# A nanobody against a Paenibacillus serine/threonine protein kinase

The starting design is a 126-residue nanobody (VHH) that has no reliably predicted position on its target, a serine/threonine protein kinase from Paenibacillus. All structures and binding changes described here are computed predictions, not experimental observations.

Target sequence, possibly a single domain of the kinase: MKEYRLPEHAVKIGSGQQGTVYRIAADRCVKLYAKARYAELECEAYCRAEGSPILPDLYEAGADYIIMEYLDGETMQSRLRRTGRLTREDAAQILDTLDEMKKRKFARIDIALFHLFFYRGGKMKIIDLVHAYSQYCAVPIVLTEGLRRMNLLESFLEHVEALDSKRLRDWDELIKRSG

Starting design: QVQLVETGGGLVQPGGSLRLSCTASGFLFEFFEMRWVRQAPGKGLEWLSGISSSGGTTTYADSVKGRFTISRDNAKNTLYLQMNSLQPDDTAVYFCAATPGPYGAFWDDLDLMKYWGQGTQVTVSS

Backbone model:
């Protein structure tokens, strides 16, 4: 397994408990993981969900890194902070993303607003798949908590009721059972 | 030695137009999101517009939406601001600024800017 060596021009674009992300080309970034287990889990997730339109392209994977598509766009969190409102279209895009996660059999049907990117052609893409198949979560708790902190949760739930009222009822039942 | 150099400022009559340029050197321009910011006399910094590293996404403050257009040419390491329908309250020093992140950073958060230009004066005569 070859050790990844950062190119001289690499630029750090993010870090956290899982590791550090560097932009290495116009269309590529590398995620260097703090632990090999994180690299293993995320690489497995890319393999299991291969071909999904919501995933960045995966170009290379090693024991403690991956090289993936750089997403050149605004996150949902940035959009919502800037505008102060959540539209029916925004809600529909969030629901479509959650539906794609269900279609790909994610164990974790949840996403942070800062990991949900606007992409070209009116599409959305997501990052951070380390826990996609290793943690169970049927209700989007991180998503809704992020919206609550921005005072947009009520608006979101109103849109969800209009777009897919069964979904809202299903979420309520799952929350009550987990209790 | 990173540099951002704004040009194209000057004196213009109300209703007129100007095109500002910001030429970058010393860093990989195409890896950076870019912003236009201004500072009117006696006031603080006001974010005006932002553009993604590829140029595929642009955003505008309400105060300039419809009048100003941000664009970039990565082959020339240059950022642009086309300013139309200028009014006396557009009088300010205009700055370009650059940030590599954090990934998905808030576009109007000026504390996240890594590099700043020296500014160019735009004066709209009364």
């Amino acid at each position: 397994m070859k050790e990844y060596r950062l190119p001289e021009h690499a630029v750090k674009i993010g870090s956290g408990q899982q590791g550090t992300v560097y932009r290495i080309a116009a269309d590529r970034c590398v995620k260097l993981y703090a632990k090999a287990r994180y690299a293993e889990l995320e690489c497995e997730a890319y393999c299991r969900a291969e071909g999904s339109p919501i995933l960045p392209d995966l170009y290379e994977a090693g024991a403690d890194y991956i090289i993936m598509e750089y997403l050149d766009g605004e996150t949902m969190q940035s959009r919502l902070r800037r505008t102060g409102r959540l539209t029916r279209e925004d809600a529909a895009q969030i629901l479509d993303t959650l539906d794609e996660m269900k279609k790909r059999k994610f164990a974790r049907i949840d996403i942070a607003l800062f990991h949900l990117f606007f992409y070209r052609g009116g599409k959305m893409k997501i990052i951070d798949l380390v826990h996609a198949y290793s943690q169970y979560c049927a209700v989007p708790i991180v998503l809704t908590e992020g919206l609550r902190r921005m005072n947009l949760l009520e608006s979101f739930l109103e849109h969800v009721e209009a777009l897919d009222s069964k979904r809202l009822r299903d979420w309520d039942e799952l929350i009550k059972r987990s209790g | 030695q990173v540099q951002l150099v704004e040009t194209g400022g000057g004196l213009v009559q109300p209703g007129g137009s100007l095109r500002l340029s910001c030429t970058a050197s010393g860093f990989l321009f195409e890896f950076f999101e870019m912003r236009w910011v201004r500072q009117a006399p006696g006031k603080g910094l006001e974010w005006l517009s932002g553009i993604s590293s590829s140029g595929g996404t642009t955003t505008y403050a309400d105060s300039v939406k419809g009048r100003f257009t941000i664009s970039r040419d990565n082959a020339k390491n240059t950022l642009y601001l086309q300013m139309n329908s200028l009014q006396p309250d557009d009088t300010a020093v205009y700055f370009c600024a650059a940030t590599p992140g954090p990934y998905g950073a808030f576009w109007d958060d000026l504390d996240l800017m890594k590099y700043w230009g020296q500014g160019t004066q735009v004066t709209v005569s009364s």

Residues are numbered sequentially along each chain, not by an antibody scheme. Each variant is made from and compared with the working design, meaning the best design up to that point.

## CDR1 and CDR3: positions 31, 30 and 100

F31L, in CDR1, gives a poorer predicted binder than the starting design. It trades an aromatic ring for a smaller aliphatic side chain, but neither version can be placed reliably on the target, so no particular contact accounts for the loss.

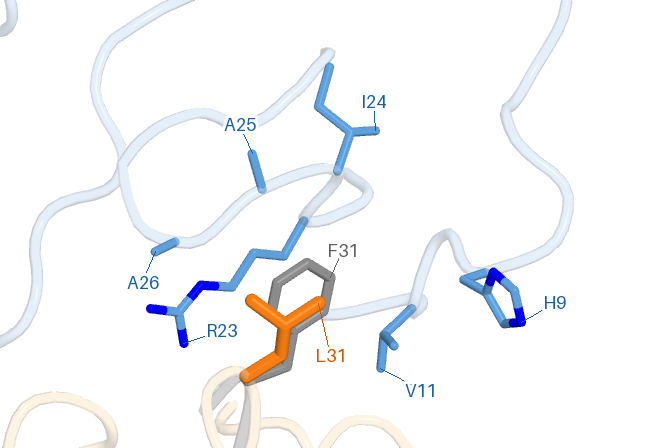
F31L with target H9, V11 and R23 to A26, in the close-up colours of gray for the old side chain, orange for the new one and blue for target residues. Here and below, any dashes link polar atoms that lie close in one sampled model; some don't hold up in repeat predictions, and the text doesn't count them.

E30Y, also in CDR1, makes a poorer predicted binder. A negative charge gives way to a large aromatic group. The binding position stays uncertain, leaving the cause open.

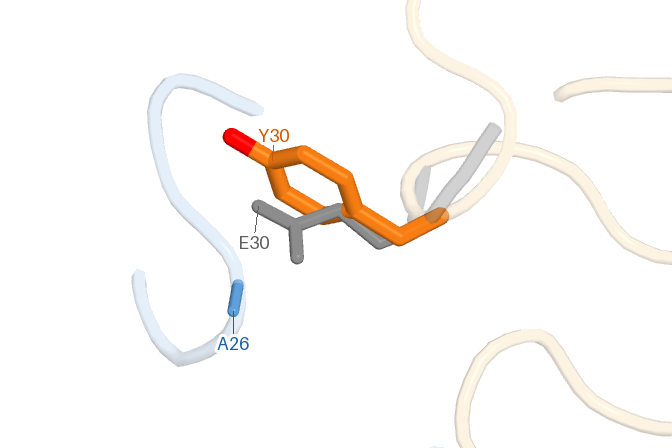
E30Y with target A26.

P100Y, in CDR3, yields a poorer predicted binder. Tyrosine adds bulk and removes proline's restraint on the backbone, but there is no dependable complex to show whether either matters. The starting design remains the working design.

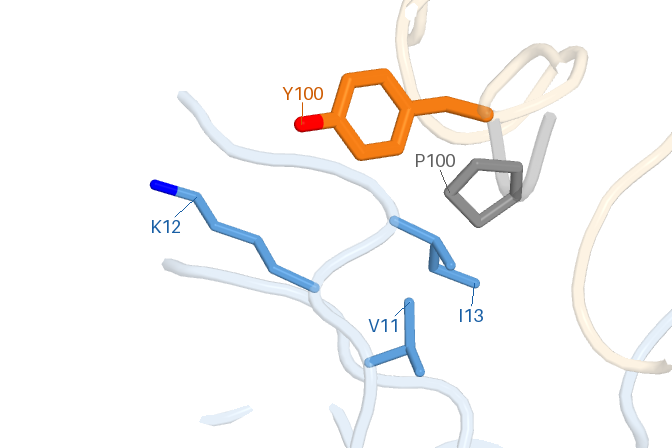
P100Y with target V11, K12 and I13.

## CDR2: position 54

S54L produces a better predicted binder and is carried forward. With serine the nanobody has no settled position, whereas with leucine it takes up a defined one. L54 lies against the target loop residues A26 and D72, and its backbone hydrogen-bonds to D72. The larger nonpolar side chain plausibly covers the alanine methyl and the carbon portion of the aspartate, helping to seat CDR2 where its backbone can reach the carboxylate.

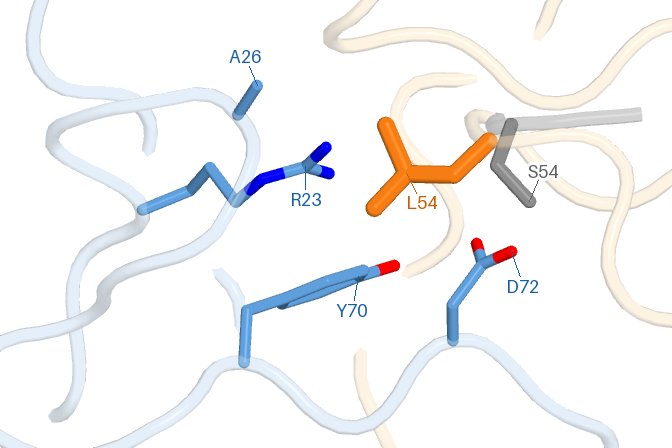
S54L with target R23, A26, Y70 and D72.

## The CDR3 face

With P102Y, the nanobody is a better predicted binder, and this variant becomes the working design. Both proline and tyrosine rest against I13, on a target strand. Next door, binder Y103 loses its packing with target Y70 and its hydrogen bond to the backbone of target L71. The contacts do not explain the gain, although a broader ring against isoleucine or a less constrained loop could contribute.

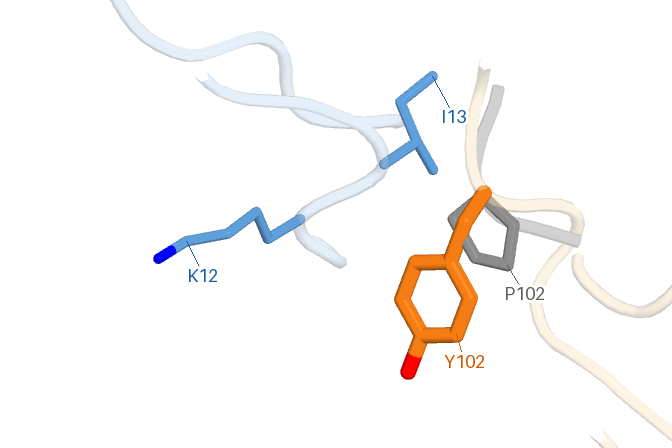
P102Y with target K12 and I13.

F106W results in a poorer predicted binder and is dropped. F106 lies along a target helix, touching Q77, S78 and R81. Tryptophan keeps S78 and R81 but loses Q77, and the salt bridge from binder D108 to target R81 disappears. Binder Y103 recovers its contacts with target Y70 and L71. These changes suggest that the larger ring shifts the loop into a less favorable fit overall.

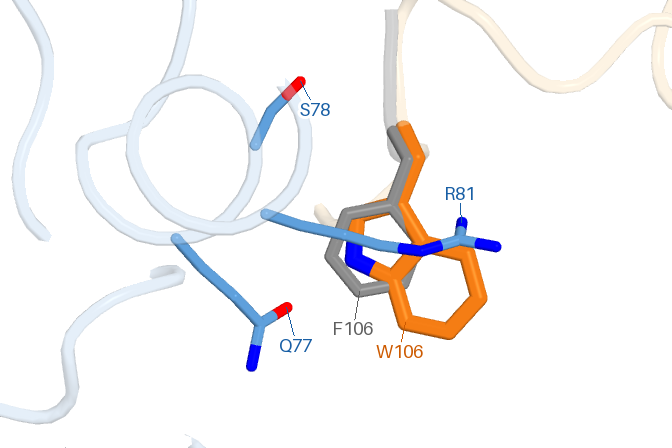
F106W with target Q77, S78 and R81.

F106D gives a comparable predicted binder, so phenylalanine stays. Aspartate also loses target Q77 while touching S78 and R81, but it forms its own salt bridge with R81, which may offset the missing ring. The effects reach other loops. Binder F31 leaves target V11, gaining contact with A26 and a backbone hydrogen bond to R23. Binder G55 and G56 lose their backbone hydrogen bonds to target D72, and binder E33 brings a like charge close to that aspartate.

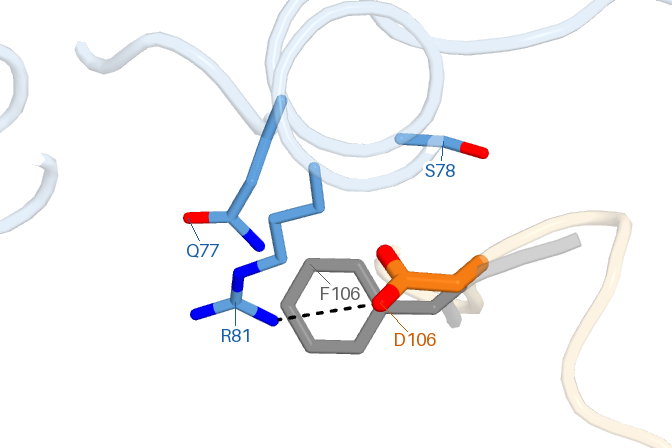
F106D with target Q77, S78 and R81.

W107R is neither a better nor a poorer predicted binder, and it is not kept. W107 sits against the target loop residues G73 and E74, with a backbone hydrogen bond to S78. Arginine could in principle pair with E74, yet it makes no lasting target contact. Binder F106 also loses target Q77, and binder D108 loses its salt bridge to R81. Since those same losses are tolerated here, they are unlikely to be the whole explanation for F106W.

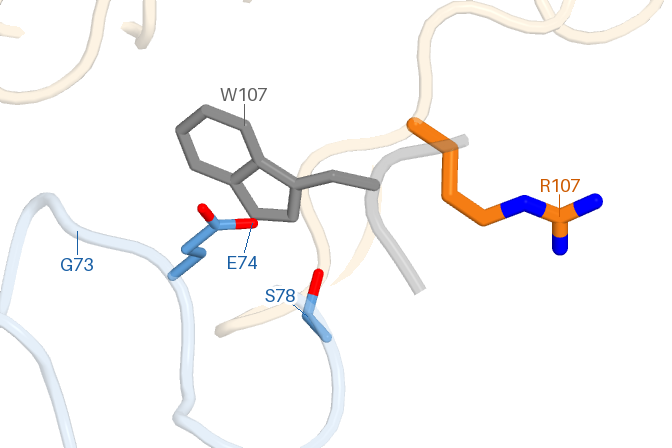
W107R with target G73, E74 and S78.

W107K makes a roughly equivalent predicted binder, and the working design retains tryptophan. In place of the tryptophan contacts, K107 has a backbone hydrogen bond to target R81. Binder Y102 moves from target I13 to G14, binder Y103 regains target Y70 and L71, and binder G55 and G56 lose their bonds to target D72. Taken with W107R, this suggests that the interface can rearrange to compensate for losing the indole ring.

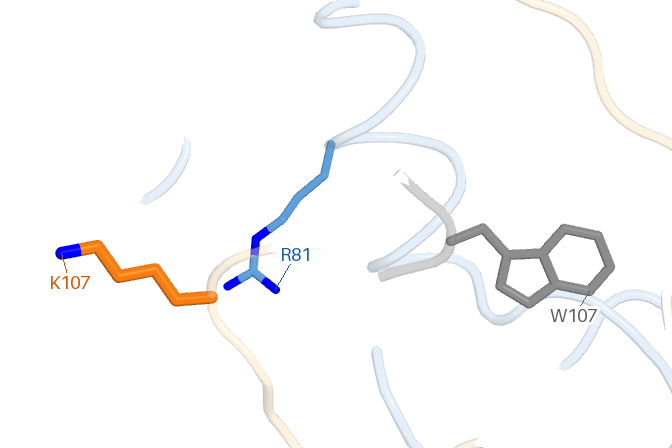
W107K with target R81, the old binder laid onto the new pose.

P100I and Y103T together give a poorer predicted binder, and both are discarded. Isoleucine touches target V11 just as proline does. Threonine keeps the backbone-to-backbone hydrogen bond with target I13 but loses the tyrosine's packing against I13, F117 and I127. A side chain too short to cover this hydrophobic patch is a likely cause. The paired change cannot establish that, however, and the loss of proline may also matter, as P100Y hints.

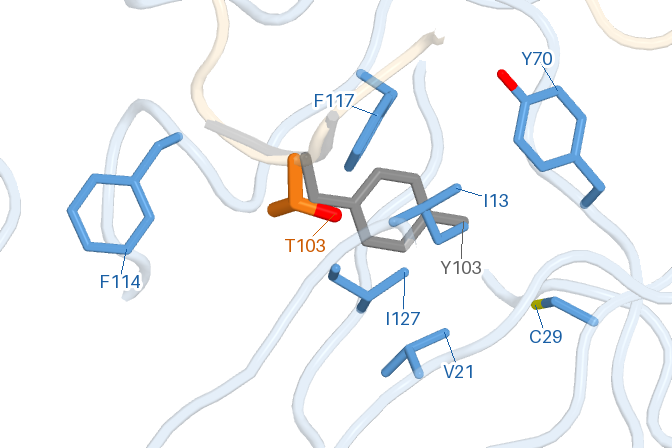
Y103T with target I13, V21, C29, Y70, F114, F117 and I127.

## CDR1, CDR2 and the target surface around R23 and D72

L28T and S52K together make a better predicted binder, and both enter the working design. In CDR1, L28 rests against target H9, which threonine only grazes. In CDR2, lysine keeps serine's packing against target D72 but not its hydrogen bond. A positive charge may suit the acidic loop that carries D72 and E74, though no salt bridge from K52 appears.

Elsewhere, binder F32 gains contact with target V11, and binder W107 gains hydrogen bonds to target E74 and S78. Binder W47 leaves target R82, while binder G55 and G56 lose their backbone bonds to D72. Neither substitution can be credited alone for the net gain.

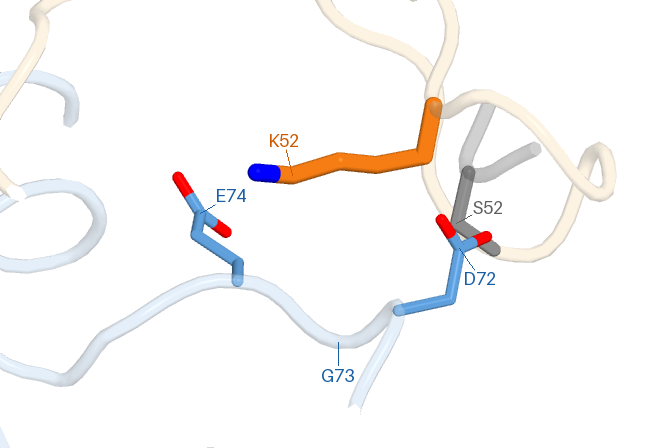
S52K with target D72, G73 and E74.

G56S yields a better predicted binder and is carried forward. Glycine hardly reaches target D72. Serine fits against it and hydrogen-bonds through both its backbone and its hydroxyl, engaging the aspartate's side chain and main chain. Binder W107 also gains packing with target E74. The likely benefit is a small hydrogen-bond donor that extends the polar network around D72 without crowding it.

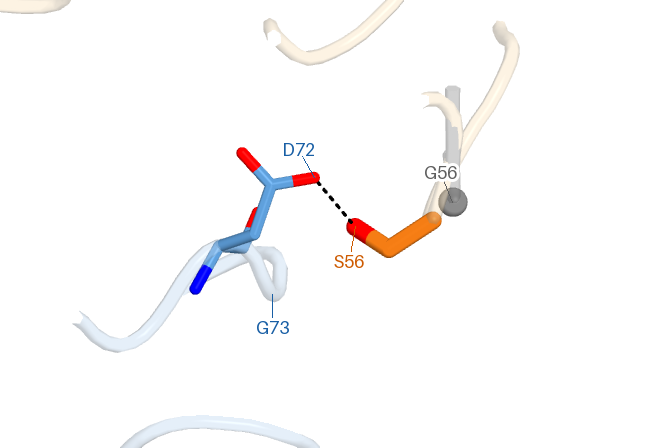
G56S with target D72 and G73.

F31L, now made in this working design, gives a far poorer predicted binder and is rejected. The phenyl ring spans the target strand residues V11, R23, I24 and A25. Leucine keeps R23 and A25 and makes a backbone hydrogen bond to R23, but it loses V11 and I24. Binder S56 also loses its backbone bond to target D72, and binder W107 its packing with target E74. A broad, flat ring appears to fit this surface better than a branched chain, consistent with the same substitution's result in the starting design.

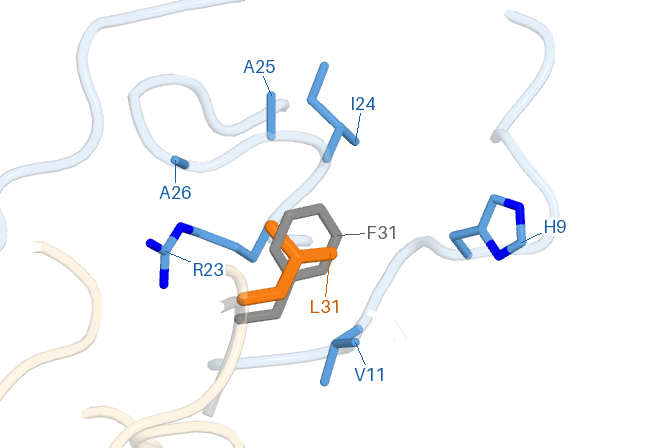
F31L with target H9, V11, R23, I24, A25 and A26.

With K52E, the nanobody is a far poorer predicted binder, so lysine stays. K52 lies against target D72, whereas the glutamate variant has no reliable placement at all. Repulsion from D72, and perhaps E74, is a reasonable inference, since neutral serine and positive lysine both allow a defined complex.

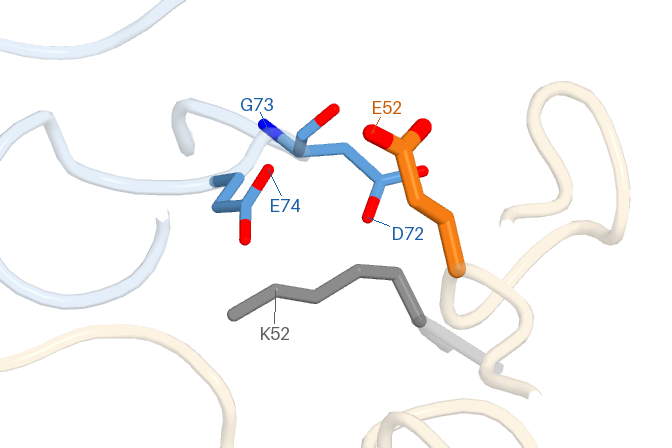
K52E with target D72, G73 and E74.

S53R produces a far poorer predicted binder and is not adopted. S53 hydrogen-bonds to target R23 and D72, and its backbone also bonds to D72. With arginine, the position of the whole nanobody becomes uncertain. Although its charge might seem to suit D72, arginine is probably too large for this spot and may be repelled by R23.

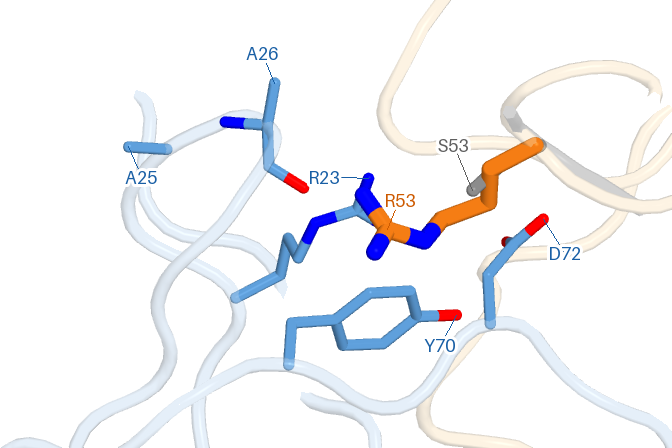
S53R with target R23, A25, A26, Y70 and D72, the variant laid onto the earlier design's pose.

## The whole interface

The best design overall carries L28T, S52K, S54L, G56S and P102Y. It is a far better predicted binder than the starting design, and its interface is modelled with confidence.

Final design: QVQLVETGGGLVQPGGSLRLSCTASGFTFEFFEMRWVRQAPGKGLEWLSGIKSLGSTTTYADSVKGRFTISRDNAKNTLYLQMNSLQPDDTAVYFCAATPGYYGAFWDDLDLMKYWGQGTQVTVSS

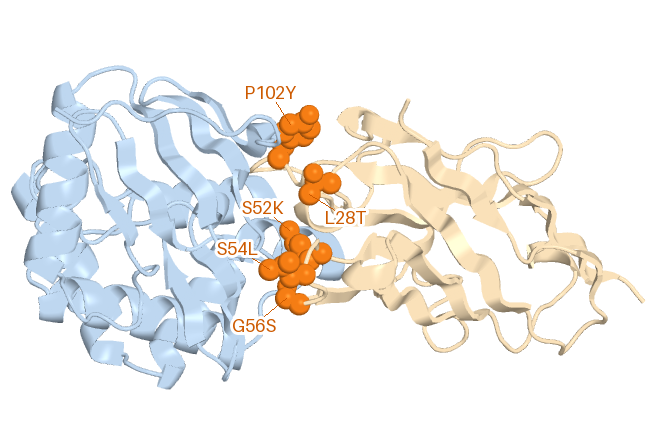
The whole final complex, with the target pale blue, the binder pale orange and the side chains that differ from the start shown as orange spheres.

The predictions favor a CDR2 that surrounds target D72, using binder residues 52 to 56. Small hydroxyl side chains suit positions 53 and 56, supported by backbone hydrogen bonds along the loop, and leucine at 54 adds nonpolar contact with target A26. Lysine is compatible at 52, although its benefit is not separated from that of L28T.

On the target's strands, the predictions favor aromatic rings. Binder F31 covers target V11 and R23 to A25, binder Y102 meets target I13, and binder Y103 lies against target I13, V21, F117 and I127. Binder F32 and P100 add contact with target V11.

The helix side appears more tolerant. Binder F106 lies along target Q77, S78 and R81, binder W107 hydrogen-bonds to target E74 and S78, and binder D108 pairs with target R81. Aspartate at 106 and arginine or lysine at 107 leave predicted binding about level, though those comparisons precede W107's added hydrogen bonds.

The predictions weigh most heavily against glutamate at binder position 52, arginine at 53 and leucine in place of the ring at 31. They also disfavor tryptophan at 106, P100I combined with Y103T and, in the starting design, tyrosine at 30 or 100.